User: The binder covers a loop-rich surface of a PepSY domain-containing protein from Xanthomonadaceae: an acidic loop, the N-terminus, a short helix and nearby strands.

The target sequence is MHETTNFDSAAWKSQRGAKPLDNQRGAMVPALANLISEGMPRADVIGVLGEPDSSDAAKGVDVYELGVSDAGIDEEYYEVRYQDGRVASRRWSRR

The starting antibody Fv is VH: EVQLVESGGGLVQPGGSLRLSCAASGFTVGFWAIHWVRQAPGKGLEWVGLIISAFGDLIYDPKFQDRATISADNSKNTAYLQMNSLRAEDTAVYYCARNDKKVIAYWGQGTLVTVSS VL: DIQMTQSPSSLSASVGDRVTITCRASRDIKNYLNWYQQKPGKAPKVLIYYTNRLYEGVPSRFSGSGSGTDYTLTISSLQPEDFATYYCLQAYSSPWTFGQGTKVEIK

A model of the two together, with the target as the first chain:
């Protein structure tokens, strides 16, 4: 089990473009459950999380890179799916 | 101090089975990827697979998948590699190792398995 | 599977020489290339990870470079204790795969 931390928007945003082994966003993801809610407008999500690292416009998905956890072997991602411009789901994935 | 100690090697006949143990100390085995790597005498290193119990992950090199089973027992802080249907080419030193951010970083001393009639 | 090809298979060098070992991957491994040193009778020891990052406690005469499919380990001034076999490992995609090794012998 890895240490989790409170969400810090400035710290999260500063990780954009970080190398996978340097990215520190993963520890903040548990705190997002109460901050990124279904129905939330995309503009408000960007206000909290900043610009996504990538987007799939056809599927309506923004992707935030989380890096590699200390214990794991995979790059991890926080994915926000939108429907009609509002959050429909959120997913912590490994690839 | 992080330590891993392999045991359970020895002489096995072709077609036999063996279970190797990887006793860990200084960390909780279930929370880390534990790799198994082997090396035939005079040959190079070969990755066998890994387990991450906390994630429910078991990953094998496909050439071992039908006869190898990697597992862990958190109450004993120990990982295991079970090999079945052993052949002469499975003769090797077997290592377990703890992951550190996609690095096979902390290695045990290895245990020798000899498959011979 | 990603094949890793090391060259040379072996080399002899003198103390103080600059030694270069290369690894080629069969496809892009996104800089997830680690280097290991192994001395006879011992477990491997990580030297370099993520192409060019020195692991804790490793002497600065070791360095790594490369990208894509082509990667290099350099020992800037070979020391007597550097007699060993060196392996690259791709840690990008399962199954993880090692190069076949490069034996470095000190003249």
């Amino acid at each position: 089990m890895h240490e989790t931390t409170n969400f810090d928007s400035a710290a999260w945003k500063s990780q954009r473009g970080a190398k996978p082994l340097d990215n520190q966003r993963g520890a903040m993801v548990p705190a997002l459950a109460n901050l990124i809610s279904e129905g939330m407008p995309r503009a408000d999500v960007i206000g909290v999380l900043g610009e996504p690292d990538s987007s799939d416009a056809a599927k309506g998905v923004d992707v935030y890179e989380l890096g590699v956890s200390d214990a794991g072997i995979d790059e991890e991602y926080y994915e926000v799916r939108y429907q009609d411009g509002r959050v429909a789901s959120r997913r912590w994935s490994r690839r | 101090e992080v330590q891993l100690v392999e045991s359970g090697g020895g002489l096995v006949q072709p077609g036999g089975s063996l279970r190797l143990s990887c006793a860990a100390s200084g960390f909780t085995v279930g929370f880390w990827a534990i790799h198994w790597v082997r090396q035939a005498p005079g040959k190079g290193l070969e990755w066998v697979g890994l387990i991450i119990s906390a994630f429910g992950d078991l990953i094998y090199d496909p050439k071992f998948q039908d006869r190898a089973t990697i597992s862990a027992d958190n109450s004993k802080n120990t990982a295991y590699l079970q090999m079945n249907s052993l052949r002469a080419e499975d003769t090797a030193v077997y290592y377990c190792a703890r992951n550190d951010k996609k690095v096979i970083a902390y290695w045990g001393q290895g245990t020798l398995v000899t498959v011979s009639s | 599977d990603i094949q890793m090809t090391q060259s040379p298979s072996s080399l002899s060098a003198s103390v103080g020489d600059r030694v270069t070992i290369t690894c080629r991957a069969s496809r892009d491994i996104k800089n997830y290339l680690n280097w290991y040193q192994q001395k006879p009778g011992k477990a491997p020891k990580v030297l370099i990870y993520y192409t060019n990052r020195l692991y804790e406690g490793v002497p600065s005469r070791f360095s790594g470079s490369g990208s894509g499919t082509d990667y290099t380990l350099t020992i800037s001034s070979l020391q007597p204790e550097d007699f060993a076999t060196y392996y690259c490992l791709q840690a990008y995609s399962s199954p993880w795969t090692f190069g076949q090794g490069t034996k470095v012998e000190i003249k």

How do I read the trials?

Reply: All structures and binding outcomes here are computed, not measured. H: and L: mark the binder's heavy and light chains, numbered sequentially, while unprefixed residues are the target's. Each trial edits the incumbent, the best design so far.

User: L:Y50 rests against L21. Does L:Y50V at least match the incumbent?

Reply: No, it is predicted to fall short. Valine still meets L21, but probably covers that leucine less fully than the ring does.

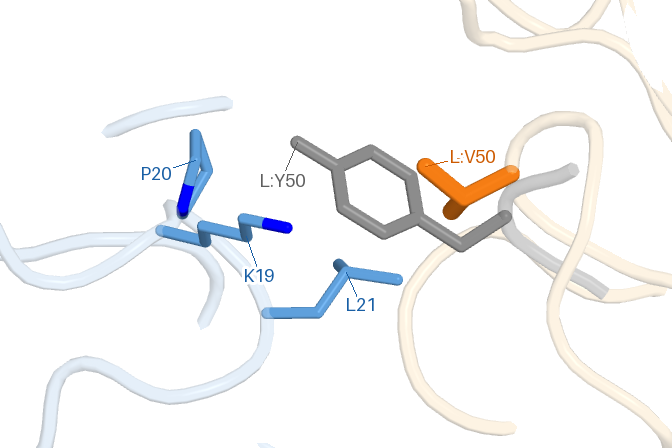
L:Y50V beside K19, P20 and L21, with the old side chain gray, the new one orange and target residues blue. Here and below, any dashes link polar atoms that lie close in one sampled model; some don't hold up in repeat predictions, and the text doesn't count them.

User: H:D100 only grazes D70. Claim: H:D100Y binds better. Agree or disagree?

Reply: Agree, it is predicted to, and the edit is kept. Tyrosine lies against D70, and H:K102 gains a backbone hydrogen bond with G72, though H:K101 leaves S69. Replacing a negative charge near the acidic loop with a broad, neutral surface likely helps.

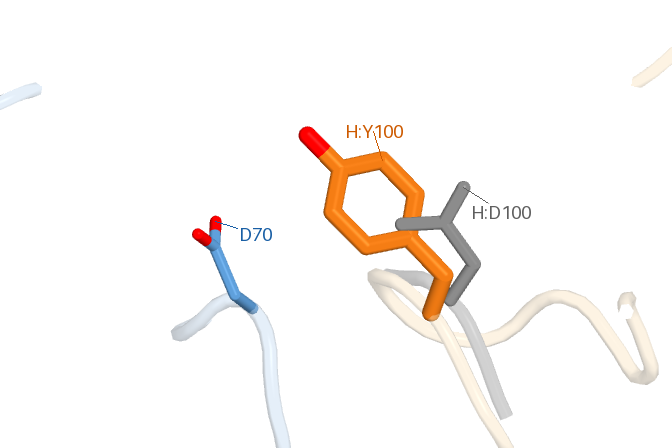
H:D100Y beside D70.

User: H:F31 brushes H2 and A71, and H:I52 brushes I73. Does H:F31D/H:I52N improve binding?

Reply: Yes, in the prediction, and both edits carry forward. H:D31 sits against H2, and H:N52 hydrogen-bonds to the A71 backbone. H:F55 gains a backbone bond to R94, while H:A33 loses its bond with A71. Polar groups may suit these spots better than loosely engaged hydrophobic ones, but neither edit is tested alone.

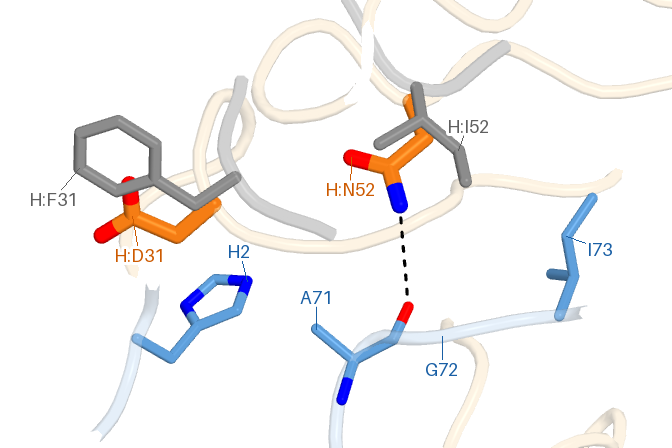
H:F31D/H:I52N with H2, A71, G72 and I73.

User: H:A54 contacts M1, and H:Y100 contacts D70. Does H:A54V/H:Y100L keep, gain or lose binding?

Reply: It is expected to keep about the same binding, so the incumbent stays. Valine meets H2 instead, and leucine still covers D70, suggesting that a ring is not essential there.

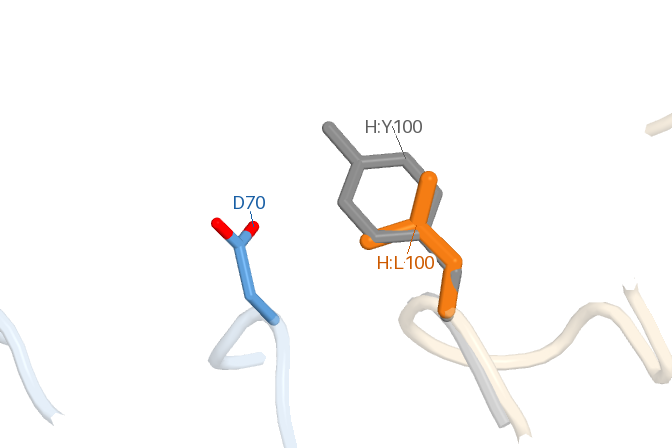
H:Y100L beside D70.

User: H:F55 touches M1, G72 and R94, with a backbone bond to R94. Is H:F55D at least as good?

Reply: Yes, it is predicted to match the incumbent, though not to replace it. A salt bridge with R94 plausibly offsets the lost ring contacts and the lost bond from H:N52 to A71.

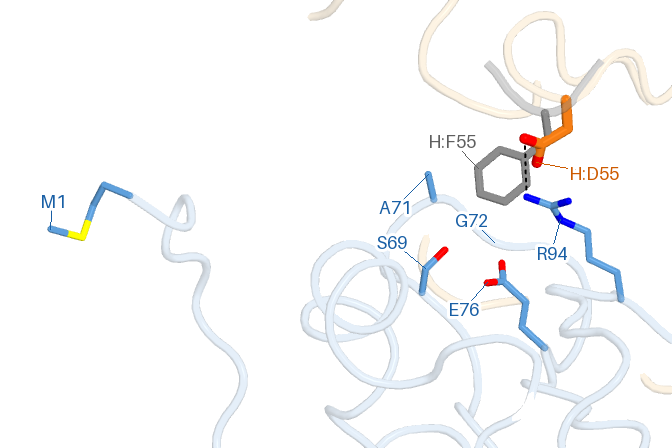
H:F55D amid M1, S69, A71, G72, E76 and R94.

User: H:N52 bonds to A71, L:Y32 touches P20 and bonds to E75, and L:Y50 covers K19 and L21. Suppose I claim H:N52E/L:Y32F/L:Y50N binds better.

Reply: I disagree; predicted binding is far worse. H:E52 pairs with R94 but gives up A71, L:F32 lacks the hydroxyl for bonding to E75, and L:N50 retains only L21. Any of these losses could contribute.

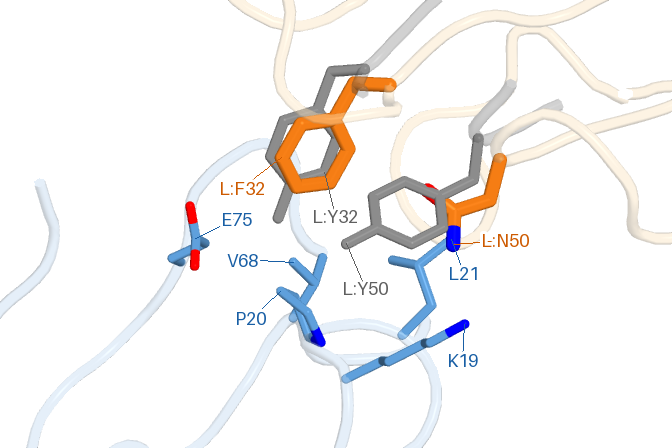
L:Y32F/L:Y50N with K19, P20, L21, V68 and E75.

User: H:F55 and L:Y50 sit as before, and H:N99 bonds to the G72 backbone. Does H:F55L/H:N99H/L:Y50F bind more tightly?

Reply: No, modelled binding worsens. Histidine keeps the G72 bond and L:F50 keeps K19 and L21, but leucine retains only the backbone bond to R94. H:K102 also loses its G72 bond, and L:W96 leaves I73. A poorer fit around the loop may be responsible.

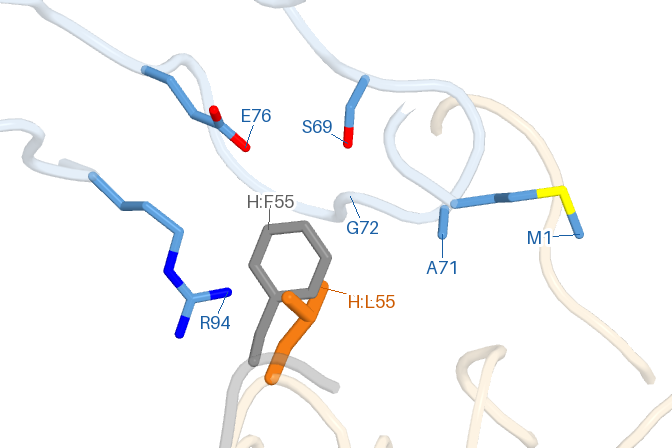
H:F55L amid M1, S69, A71, G72, E76 and R94.

User: H:F55 still meets M1, G72 and R94, H:Y100 meets D70, and L:S94 has no steady partner. What is expected of H:F55Y/H:Y100F/L:S94K?

Reply: A predicted gain, making this the incumbent. H:Y55 adds hydrogen bonds to S69, E76 and the M1 backbone, and nestles against A71, G72, E76 and R94. H:F100 stays on D70, and L:K94 forms a salt bridge with D74. The new hydroxyl and positive charge both look well matched, though their shares cannot be separated.

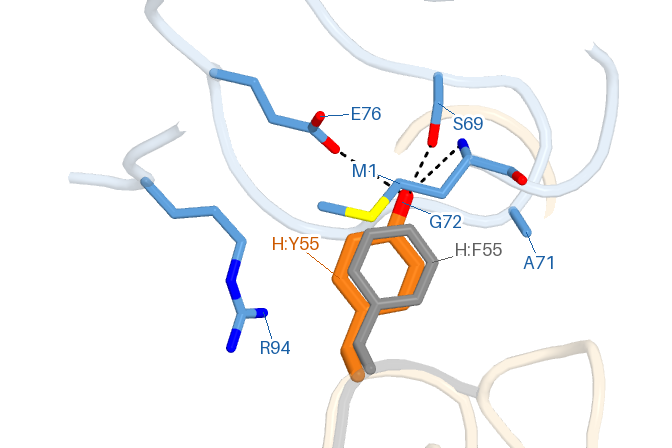
H:F55Y amid M1, S69, A71, G72, E76 and R94.

User: L:Y32 leans on E75 and hydrogen-bonds to it. Does L:Y32R meet the incumbent's standard?

Reply: No, it is computed to be weaker. Arginine makes a salt bridge with E75, but H:K102 now pairs with E75 too and loses its bond to the I73 backbone. Opposite charge apparently cannot replace the tyrosine's fit.

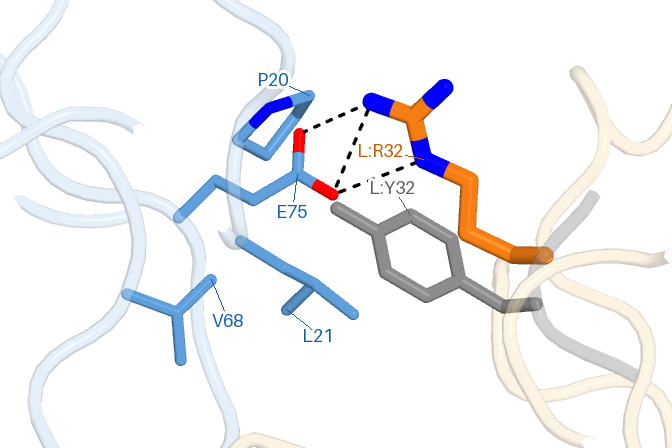
L:Y32R near P20, L21, V68 and E75.

User: H:L50 touches I73. Would you agree that H:L50F binds better?

Reply: No, it is predicted to bind worse. Phenylalanine still meets I73, but H:Y55 loses its G72 contact and backbone bond to R94. The larger ring may nudge the loop out of place.

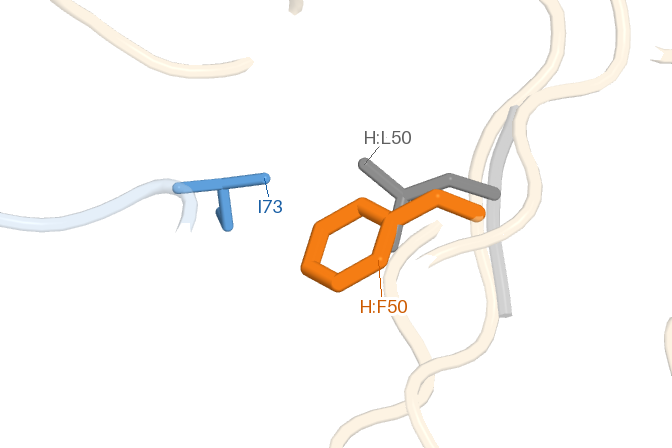
H:L50F beside I73.

User: With H:L50 on I73 and L:R53 salt-bridged to D22, does H:L50F/L:R53V help?

Reply: No, predicted binding drops. The ring again meets I73, while valine finds no lasting partner. H:L50F is unfavorable alone, so the cost of losing the D22 bridge is unclear.

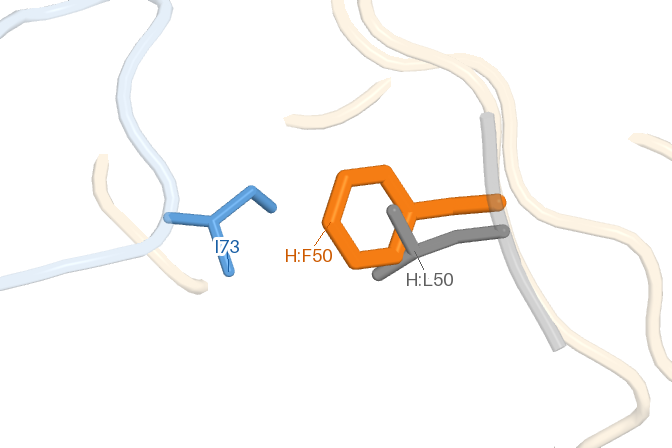
H:L50F next to I73.

User: H:N52 bonds to A71, H:F100 covers D70, and H:K102 touches V68 and I73 while bonding to the G72 and I73 backbone. Does H:N52L/H:F100N/H:K102W keep, gain or lose binding?

Reply: It is expected to lose a great deal. Leucine and asparagine only skim the loop. Tryptophan reaches L21, V68 and I73 but drops the backbone bonds, which hydrophobic bulk seemingly cannot make up for.

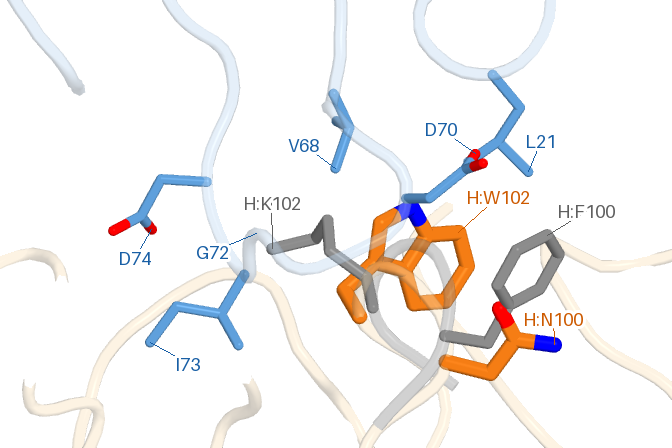
H:K102W/H:F100N with L21, V68, D70, G72, I73 and D74.

User: H:Y55 bonds to M1, S69, E76 and R94, H:N99 to G72, and L:Y32 to E75. Does H:Y55K/H:N99Y/L:Y32H clear the incumbent's bar?

Reply: No, it is predicted to fall far short. No reliable bound arrangement emerges, so there are no new contacts to explain the result.

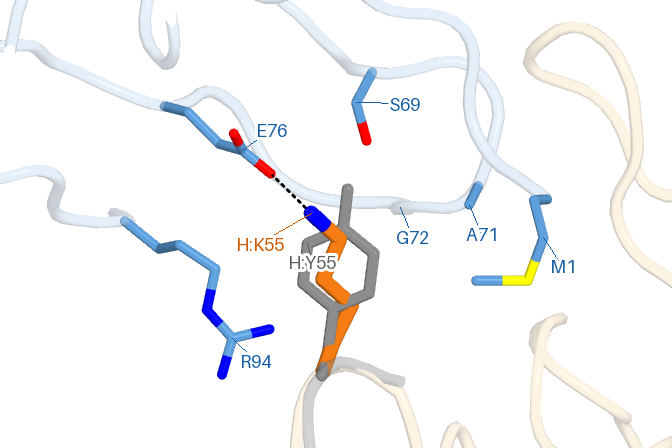
H:Y55K with M1, S69, A71, G72, E76 and R94.

User: L:Y49, in the framework, touches L21, and L:R53 pairs with D22. Claim: L:Y49F/L:R53L binds better.

Reply: Disagree; modelled binding is worse. Phenylalanine preserves the L21 contact, whereas leucine merely brushes L21 and abandons D22. The missing salt bridge is the likelier cause, though it is not isolated.

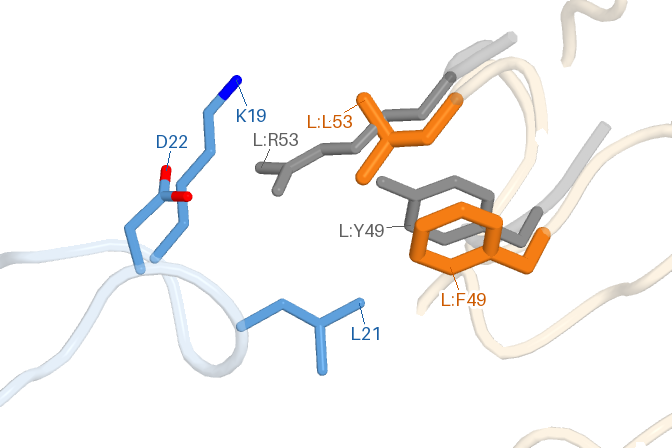
L:Y49F/L:R53L with K19, L21 and D22.

User: H:Y55 has its hydrogen-bond network, L:Y32 holds E75, and L:R53 holds D22. Does H:Y55D/L:Y32N/L:R53E strengthen binding?

Reply: No, the prediction is weaker binding. H:D55 bridges to R94 and L:E53 to K19, but the latter sits near the like-charged D22, and L:N32 hardly reaches E75. The new charge pairs probably do not repay the loss of both tyrosines.

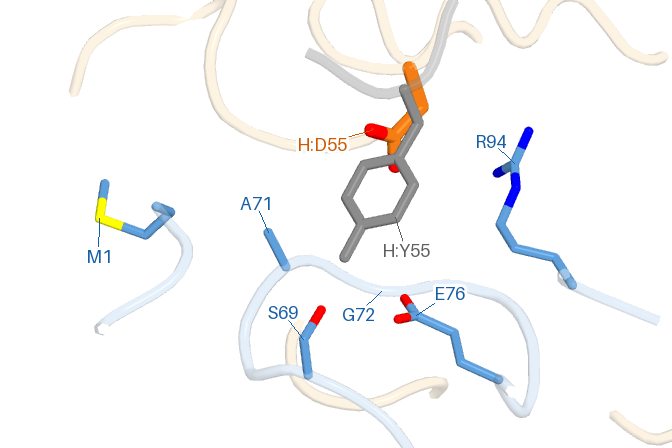
H:Y55D amid M1, S69, A71, G72, E76 and R94.

User: Back to L:Y32, with its hold on E75. How does L:Y32G fare?

Reply: It is predicted to lose binding heavily. Glycine makes no stable contact, and H:K102 loses its I73 backbone bond, as with arginine here. The tyrosine may both grip E75 and steady its surroundings.

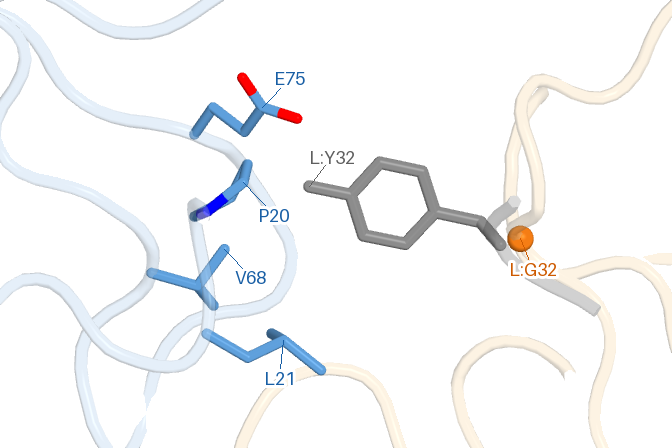
L:Y32G near P20, L21, V68 and E75.

User: H:L50 meets I73, H:Y55 spans M1, the loop, E76 and R94, and L:Y50 covers K19 and L21. Is H:L50E/H:Y55D/L:Y50L at least the incumbent's equal?

Reply: No, it is predicted to be far worse, with no trustworthy placement on the target. Extra negative charge facing an acidic loop, particularly beside the hydrophobic I73, is a possible cause, but no contacts are available to confirm it.

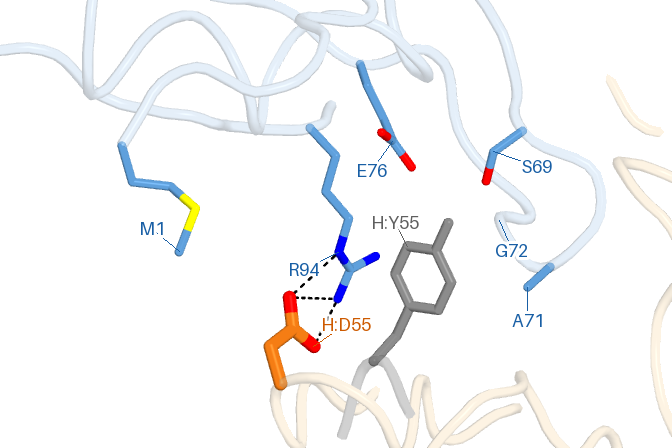
H:Y55D with M1, S69, A71, G72, E76 and R94.

User: Which design is best overall?

Reply: The one carrying H:F31D/H:I52N/H:F55Y/H:D100F/L:S94K, predicted to bind far better than the start through a confidently modelled interface.

Its sequence is VH: EVQLVESGGGLVQPGGSLRLSCAASGFTVGDWAIHWVRQAPGKGLEWVGLINSAYGDLIYDPKFQDRATISADNSKNTAYLQMNSLRAEDTAVYYCARNFKKVIAYWGQGTLVTVSS VL: DIQMTQSPSSLSASVGDRVTITCRASRDIKNYLNWYQQKPGKAPKVLIYYTNRLYEGVPSRFSGSGSGTDYTLTISSLQPEDFATYYCLQAYSKPWTFGQGTKVEIK

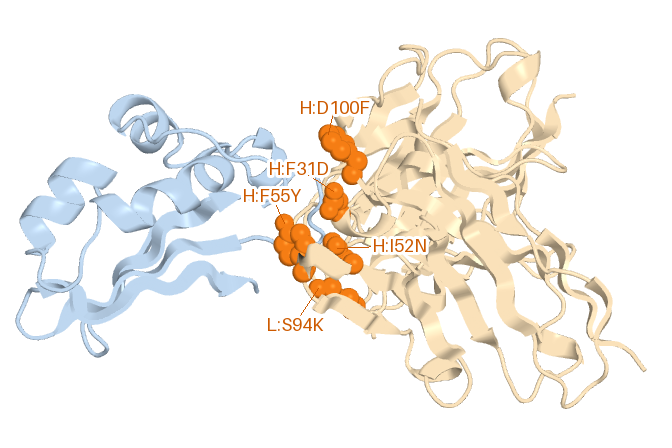
The final complex, with the target pale blue, the binder pale orange and side chains that differ from the start as orange spheres.

User: What does this target want from a binder?

Reply: The predictions favor a close grip on the V68 to E75 loop. H:N52, H:N99 and H:K102 hydrogen-bond to its backbone, while H:W32, H:L50 and L:W96 supply hydrophobic surface for A71 and I73. H:100 suits a large neutral side chain against D70. Lysines at H:101 and L:94 pair with D70 and D74.

Around the loop, they favor tyrosine at H:55 for M1, S69 and E76, tyrosine at L:32 for E75, rings at L:49 and L:50 over L21, and arginine at L:53 for D22. H:D57 pairs with R94, and H:D31 meets H2.

They disfavor phenylalanine at H:50, shrinking L:32 or L:50, and giving up backbone hydrogen bonds for bulk. A new salt bridge is no assured gain when it costs a well-fitted tyrosine.